# A minibinder on the strand edges of a plant GH16 domain

The surface this binder covered consisted of two exposed strand edges, with a hydrophobic patch at one end and polar side chains toward the other. It belonged to the GH16 domain of putative xyloglucan endotransglucosylase/hydrolase protein 1 from Arabidopsis thaliana.

Target sequence: YEVNGIDQSKVGFDDNYVVTWGQNNVLKLNQGKEVQLSLDHSSGSGFESKNHYESGFFQIRIKVPPKDTSGVVTAFYLTSKGNTHDEVDFEFLGNKEGKLAVQTNVFTNGKGNREQKLALWFDPSKDFHTYAILWNPYQIVLYVDNIPVRVFKNTTSQGMNYPSKPMQVVVSLWNGENWATDGGKSKINWSLAPFKANF

Starting binder: GLDIEIELEFKSEYKLEIKVKVDDKELEVEINNEDLDIKVEVEKLDDDLVAVRLIMKNDVAAFRIKLDDEIDDDDVEELLEAFEEVVDEYFN

Co-folded model of the target and the binder:
Amino acid sequence: YEVNGIDQSKVGFDDNYVVTWGQNNVLKLNQGKEVQLSLDHSSGSGFESKNHYESGFFQIRIKVPPKDTSGVVTAFYLTSKGNTHDEVDFEFLGNKEGKLAVQTNVFTNGKGNREQKLALWFDPSKDFHTYAILWNPYQIVLYVDNIPVRVFKNTTSQGMNYPSKPMQVVVSLWNGENWATDGGKSKINWSLAPFKANF
Amino acid sequence: GLDIEIELEFKSEYKLEIKVKVDDKELEVEINNEDLDIKVEVEKLDDDLVAVRLIMKNDVAAFRIKLDDEIDDDDVEELLEAFEEVVDEYFN
């Protein structure tokens, strides 16, 4: 099998990534080795890899917005895009005090419904932590600080679907207030805007 | 021993919410899967840290519980038995 590693802290932003939306809410720091995304009333922001990948090990350091982030979504994912897309997600769906969690999901041929929302043993807004996706022909493994938190096995030999389309790396910070936190019951507190995540 | 409370709630046919309280530590795990035939493993990772794995056909959910005090093998077995009891009650 083949493993391709991407560590955003070791590559310049403009060499491998392009801002896809919210340009005014993207700040490149540390000579392009760190990126800050913002969300305010007017816009969120996001960027994606220039390349598509067929496999690899994709690693990113994330510090999510602090304080009450109800309704605020920070996302790191692989996607092939379109209505029949394959996709592997890390999503931070907003935190209130005492609810420190990350959601993961896997889409195959446009079908998701494989969400897992898991508690974190640290506050993801206090410091950078490492999130990684291993994707190869045999399995997908999701890691938090080098610790596996999910394994999704390739069982296509048994008739089950598995992500196989070329995918891009995507990172975003956006307004999910209608679904992200408590099913959309906990709305964004705009007095805390702009919300800022660092990568 | 540990003060363990585990609740399972089906939100839909394929969606399971698990609420876990160990001593003063609370966490929630939500799982969406077409096959909720779950087997449980518990592993001590450090003096105050346990891993719990919920194993389904082609998918594994793993989470960790960090406690304030040191954990022994009896604590690990107690936690495993608590999970297994709740799983057996709902799926058998």
């Amino acid at each position: 099998y083949e493993v391709n590693g991407i560590d955003q802290s070791k590559v310049g932003f403009d060499d491998n990534y392009v801002v896809t939306w919210g340009q005014n809410n993207v700040l490149k720091l540390n000579q392009g080795k760190e990126v800050q995304l913002s969300l305010d009333h007017s816009s969120g922001s996001g960027f994606e890899s220039k390349n598509h990948y067929e496999s690899g090990f994709f690693q990113i350091r994330i510090k999510v917005p602090p304080k009450d982030t109800s309704g605020v979504v920070t996302a790191f994912y692989l996607t092939s895009k379109g209505n029949t897309h394959d996709e592997v997600d890390f999503e931070f769906l907003g935190n209130k005090e005492g609810k420190l969690a990350v959601q993961t999901n896997v889409f195959t041929n446009g079908k998701g419904n494989r969400e897992q929302k898991l508690a974190l043993w640290f506050d993801p807004s206090k410091d950078f932590h490492t999130y990684a996706i291993l994707w190869n022909p045999y399995q997908i493994v999701l890691y938090v600080d080098n610790i596996p938190v999910r394994v999704f096995k390739n069982t296509t030999s048994q008739g089950m679907n598995y992500p196989s389309k070329p995918m891009q790396v995507v990172v975003s910070l956006w307004n999910g207030e209608n679904w992200a936190t408590d099913g959309g019951k906990s709305k964004i507190n705009w007095s805390l805007a702009p919300f800022k995540a660092n990568f | 021993g540990l003060d363990i409370e585990i609740e399972l709630e089906f939100k839909s046919e394929y969606k399971l919410e698990i609420k876990v309280k160990v001593d003063d530590k609370e966490l929630e795990v939500e799982i969406n899967n077409e096959d909720l035939d779950i087997k449980v493993e518990v592993e001590k990772l450090d003096d105050d840290l346990v891993a719990v794995r919920l194993i389904m056909k082609n998918d594994v959910a793993a989470f960790r519980i960090k406690l304030d005090d040191e954990i022994d093998d009896d604590d690990v077995e107690e936690l495993l038995e608590a999970f297994e009891e709740v799983v057996d009650e709902y799926f058998n």

All the structures and binding outcomes here were computed rather than measured.

The binder's third strand paired with the target's backbone at Glu115 and Lys117, and its sixth strand at Val149 and Val151. The binder had 92 residues, so every higher number below belongs to the target. Each variant was compared with the baseline, the best design up to that point.

## Along the sixth strand

We begin with valine in place of Ala51, glutamate in place of Asp59 and lysine in place of Arg64. Ala51 had no lasting contact, Asp59 bonded to the target's Gln116 and Arg150, and Arg64 lay against Trp121 and Ile147. The calculation disfavored this variant. Glu59 and Lys64 kept those partners, and Glu59 added Phe152, so their contacts did not explain the setback.

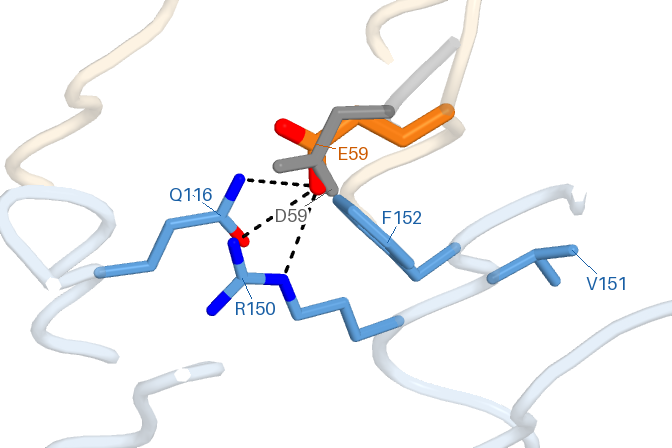
Glutamate in place of Asp59 near target Gln116, Arg150 and Phe152, with the old side chain gray, the new one orange and target residues blue. The close-ups each come from a single predicted structure, whose polar contacts are dashed; the description keeps to bonds found in a majority of the models.

Next came phenylalanine in place of Arg64, beside Trp121 and Ile147. The calculation was essentially indifferent, and arginine stayed. The ring also reached Leu118 and Val149, but wider hydrophobic contact apparently was not enough.

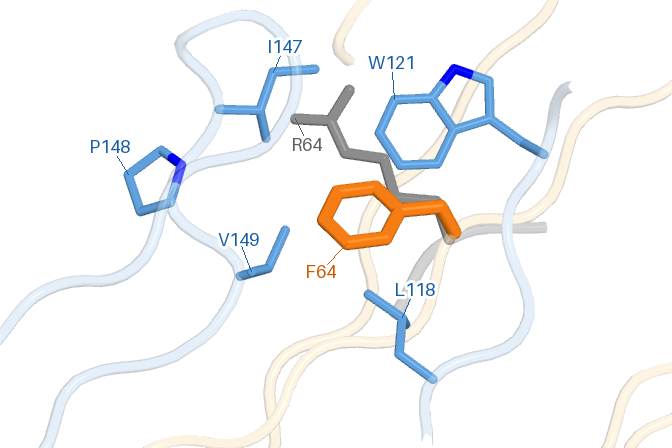
Phenylalanine in place of Arg64, among target Leu118, Trp121, Ile147 and Val149.

Another variant put isoleucine in place of Val60, which met the target's Val151 through both backbone and side chain. It was favored and became the baseline. Ile60 kept the same contacts; its extra carbon probably improved the fit while preserving the beta-branching that suits a strand.

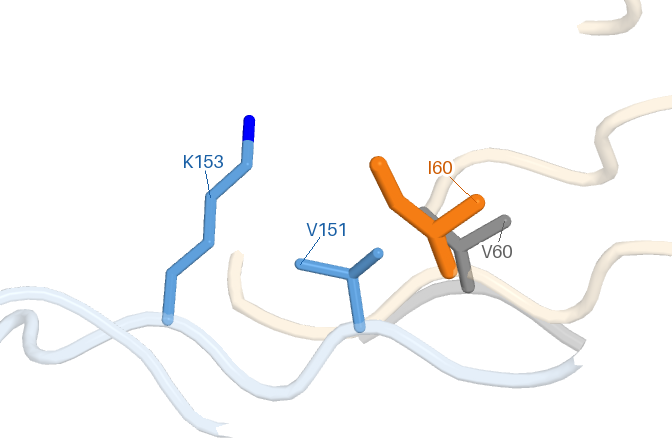
Isoleucine in place of Val60, beside target Val151 and Lys153.

## The third strand and the hydrophobic patch

Aspartate in place of Val29 came with tyrosine in place of Glu30 and leucine in place of Ile60. Val29 had grazed Lys117 and Leu118, while Glu30 paired with Lys117 and Ile60 with Val151. The combination was disfavored. Asp29 gained a hydrogen bond to Ala119's backbone and Tyr30 to Gln103, but Leu60 lost the side-chain contact with Val151. That loss, or a charge pressed against Leu118, may have outweighed the new bonds.

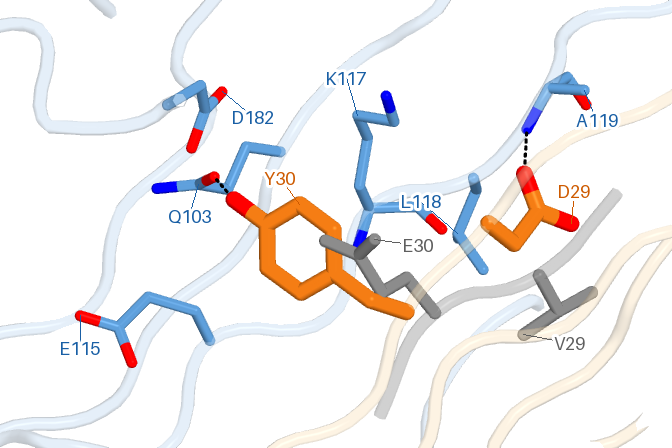
Tyrosine in place of Glu30 and aspartate in place of Val29, near target Gln103, Lys117, Leu118 and Ala119.

Then came leucine in place of Val29, proline in place of Lys57 and isoleucine in place of Arg64. Val29 had skimmed Lys117 and Leu118, Lys57 had brushed Thr155 and Gln158, and Arg64 rested on Ile147. The calculation strongly favored this set, and all three mutations were carried forward. Leu29 settled on Leu118, Ile64 covered Trp121, Ile147 and Val149, and the binder's Leu45 and Leu49 joined the patch, while Pro57 stayed peripheral. Better hydrophobic burial was a plausible cause, though no mutation was tested alone.

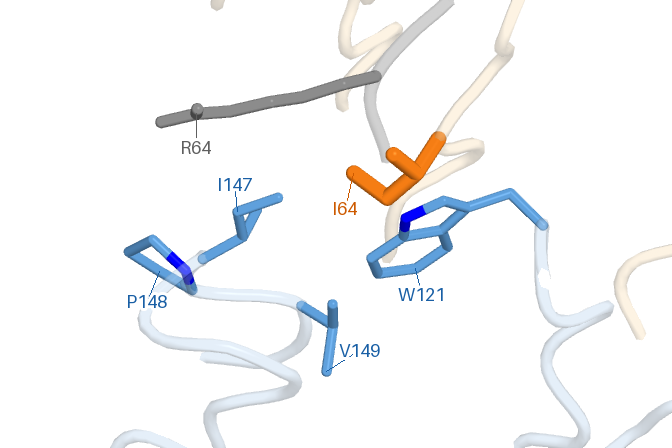
Isoleucine in place of Arg64, with target Trp121, Ile147 and Val149.

## Around Gln116, Arg150 and their neighbors

The next variant had alanine in place of Leu27, glutamate in place of Asp59 and valine in place of Tyr90. Leu27 had touched Ala119, Asp59 engaged Gln116, Arg150 and Phe152, and Tyr90, in the helix, had no stable target partner. Neither favored nor disfavored, it left the baseline standing. Ala27 let go of Ala119 while Glu59 preserved the acid's contacts, suggesting that the Leu27 contact was dispensable.

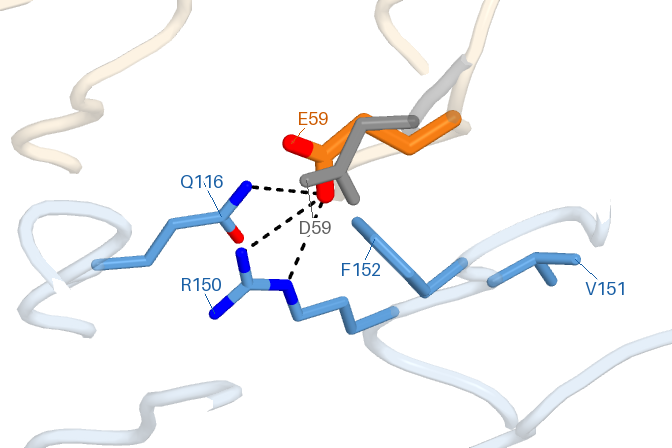
Glutamate in place of Asp59, facing target Gln116, Arg150 and Phe152.

Tyrosine in place of Asp59 was combined with valine in place of Ile60 and glutamine in place of Ala61. Asp59 had formed a salt bridge with Arg150, Ile60 leaned on Val151 and Lys153, and Ala61 hardly reached Gln116 and Val149. This was strongly disfavored. Tyr59 hydrogen-bonded to Gln116 and Arg150, and Gln61 to Val149's backbone, but the salt bridge vanished, as did third-strand pairing with Lys117 and Ala119. The new bonds probably could not repay those losses.

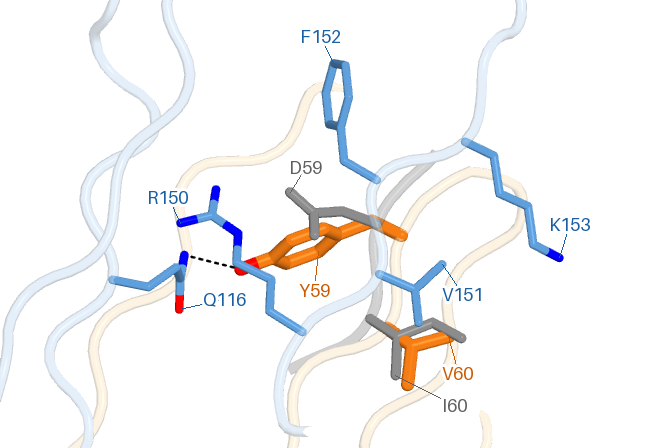
Tyrosine in place of Asp59 and valine in place of Ile60, near target Gln116, Arg150 and Val151.

Methionine in place of Ile60, leucine in place of Ala62 and glutamine in place of Ile64 changed residues lying on Val151, Val149 and the Trp121 patch, respectively. The calculation disfavored the trio. Leu62 spread across Val149, Arg150 and Val151, but Met60 lost Lys153 and Gln64 retained only Ile147. A polar amide may have covered the patch poorly, and position 60 had also lost its branching.

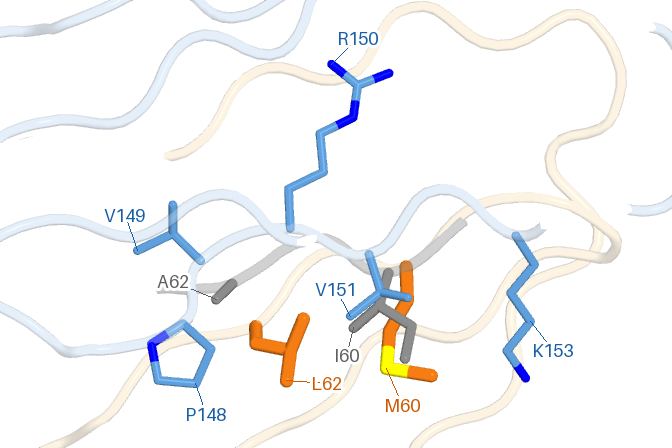
Methionine in place of Ile60 and leucine in place of Ala62, along target Val149, Arg150 and Val151.

Another variant carried asparagine in place of Ile31, phenylalanine in place of Pro57 and leucine in place of Ile60. Ile31 had lightly touched Glu115 and Gln116, Pro57 grazed Lys153 and Thr155, and Ile60 sat on Val151 and Lys153. It was disfavored by a wide margin. Asn31 bonded to Gln116, Phe57 reached Thr155 and Gln158, and Leu60 kept Val151. However, the third strand lost its backbone pairing with Glu115, Lys117 and Ala119, likely the greater cost.

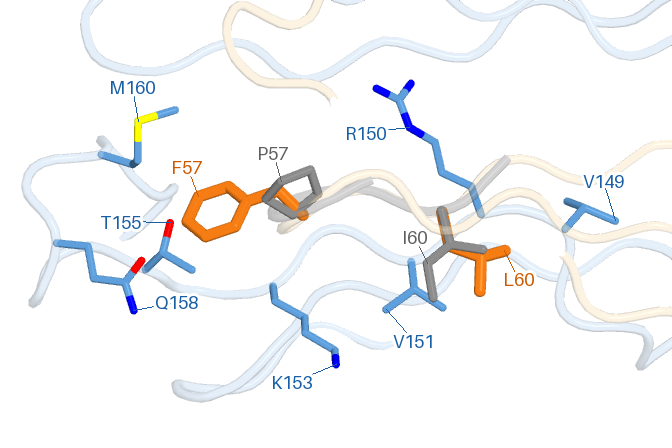
Leucine in place of Ile60 and phenylalanine in place of Pro57, near target Val151, Thr155 and Gln158.

## The contact face and the sheet behind it

Leucine in place of both Phe10 and Ile55, neither in steady contact with the target, accompanied proline in place of Ile64, which covered Trp121, Ile147 and Val149. The calculation showed no real preference, so the baseline remained. Pro64 kept Trp121 and Val149, perhaps enough to make a usually poor strand residue tolerable.

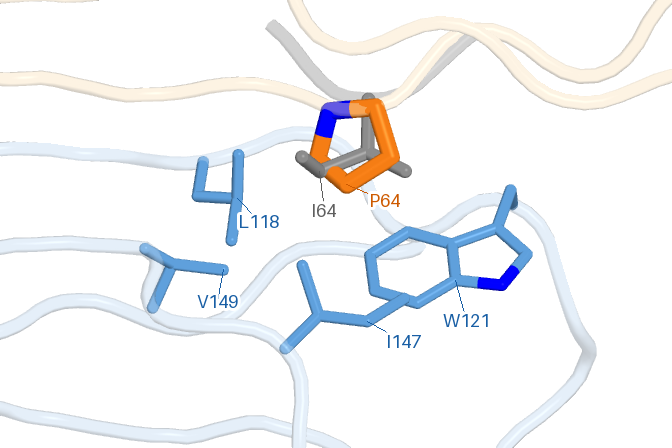
Proline in place of Ile64, by target Trp121, Ile147 and Val149.

Leucine in place of Phe10 returned with glutamate in place of Asp59 and methionine in place of Phe63. Only Asp59 had lasting partners, namely Gln116, Arg150 and Phe152. This variant was favored and became the baseline. Glu59 held those partners, Met63 just brushed Leu118, and the binder's Ala62 regained backbone pairing with Val149. Since Glu59 and that pairing had appeared earlier without benefit, adjustments within the binder may have contributed.

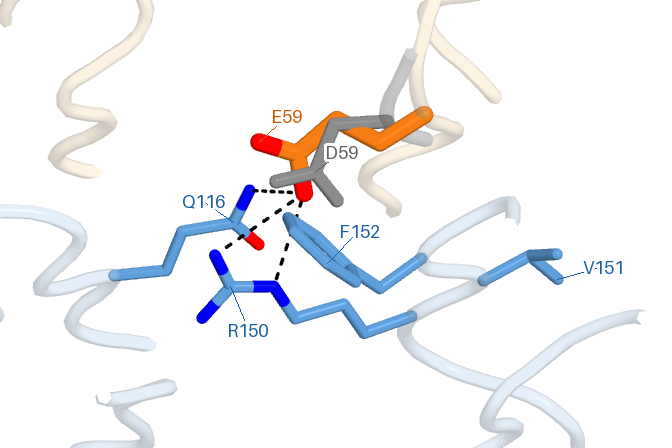
Glutamate in place of Asp59, alongside target Gln116, Arg150 and Phe152.

## The loops and strand edges

Glutamate in place of Pro57 altered a loop residue that scarcely met Lys153. The result was about level, and proline stayed. Glu57 hydrogen-bonded to Gln158, perhaps gaining little over bonding to water.

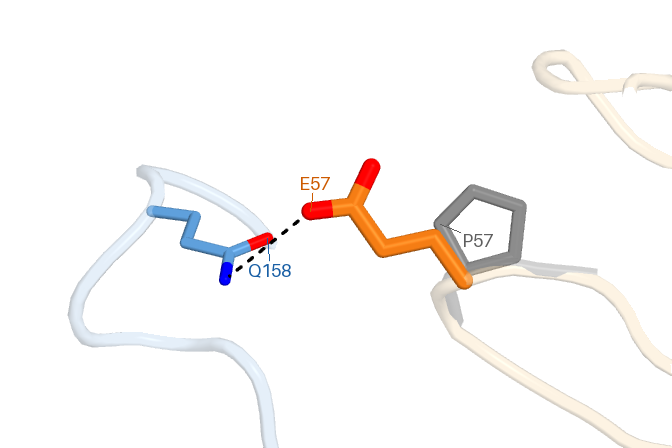
Glutamate in place of Pro57, near target Gln158.

Next were tryptophan in place of Leu27, arginine in place of Asn32 and valine in place of Ile60. Leu27 had grazed Ala119, Asn32 met Arg114 and Glu115, and Ile60 lay on Val151. The calculation favored neither design, and nothing was adopted. Trp27 reached Trp121 and Arg32 formed a salt bridge with Glu115, gains possibly offset by the smaller valine.

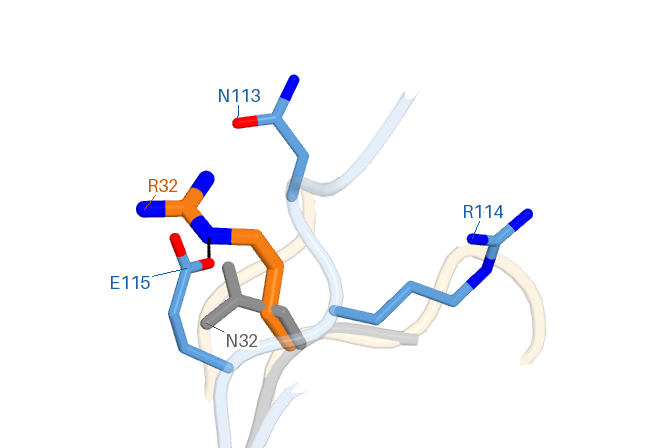
Arginine in place of Asn32, beside target Asn113, Arg114 and Glu115.

Phenylalanine in place of Ile60 changed only the partner of Val151. It was disfavored. The ring added Pro148 and Arg150, but the binder's Leu29, Arg53 and Ile64 lost contacts with Leu118, Pro148 and Val149, respectively. Its bulk probably shifted the neighboring interface.

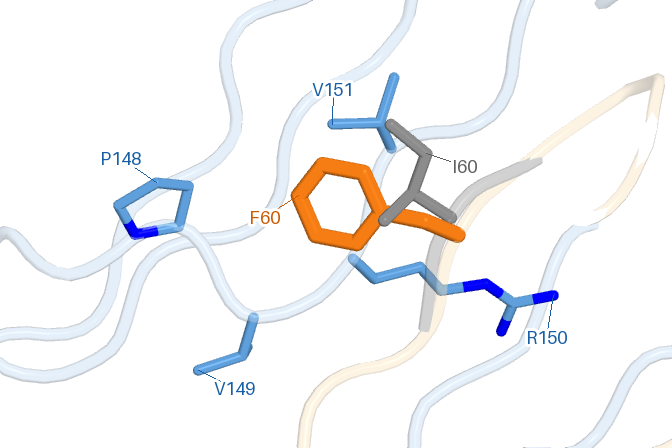
Phenylalanine in place of Ile60, against target Pro148, Arg150 and Val151.

## The interface as a whole

The best design carried Leu10, Leu29, Pro57, Glu59, Ile60, Met63 and Ile64. The calculation strongly favored it over the start, and its interface was predicted with confidence.

Final binder: GLDIEIELELKSEYKLEIKVKVDDKELELEINNEDLDIKVEVEKLDDDLVAVRLIMPNEIAAMIIKLDDEIDDDDVEELLEAFEEVVDEYFN

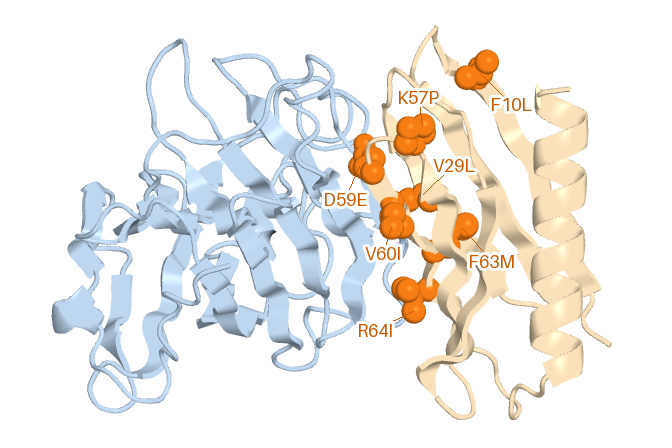
The final complex, with the target pale blue, the binder pale orange and side chains differing from the start as orange spheres.

The predictions favored backbone pairing along both edges: binder positions 28, 30 and 32 with target Ala119, Lys117 and Glu115, and positions 58, 60 and 62 with Lys153, Val151 and Val149. On that frame, they favored isoleucine at 60, the only gain isolated by a single mutation. Combined mutations pointed to an acid at 59 facing Arg150, leucine at 29 against Leu118, and an aliphatic residue at 64 on the Trp121 patch.

They disfavored phenylalanine at 60, along with combinations that put leucine or methionine there, removed the acid at 59, or made 29, 31 or 64 polar. Extra side-chain contacts brought no predicted advantage when the third strand came unpaired.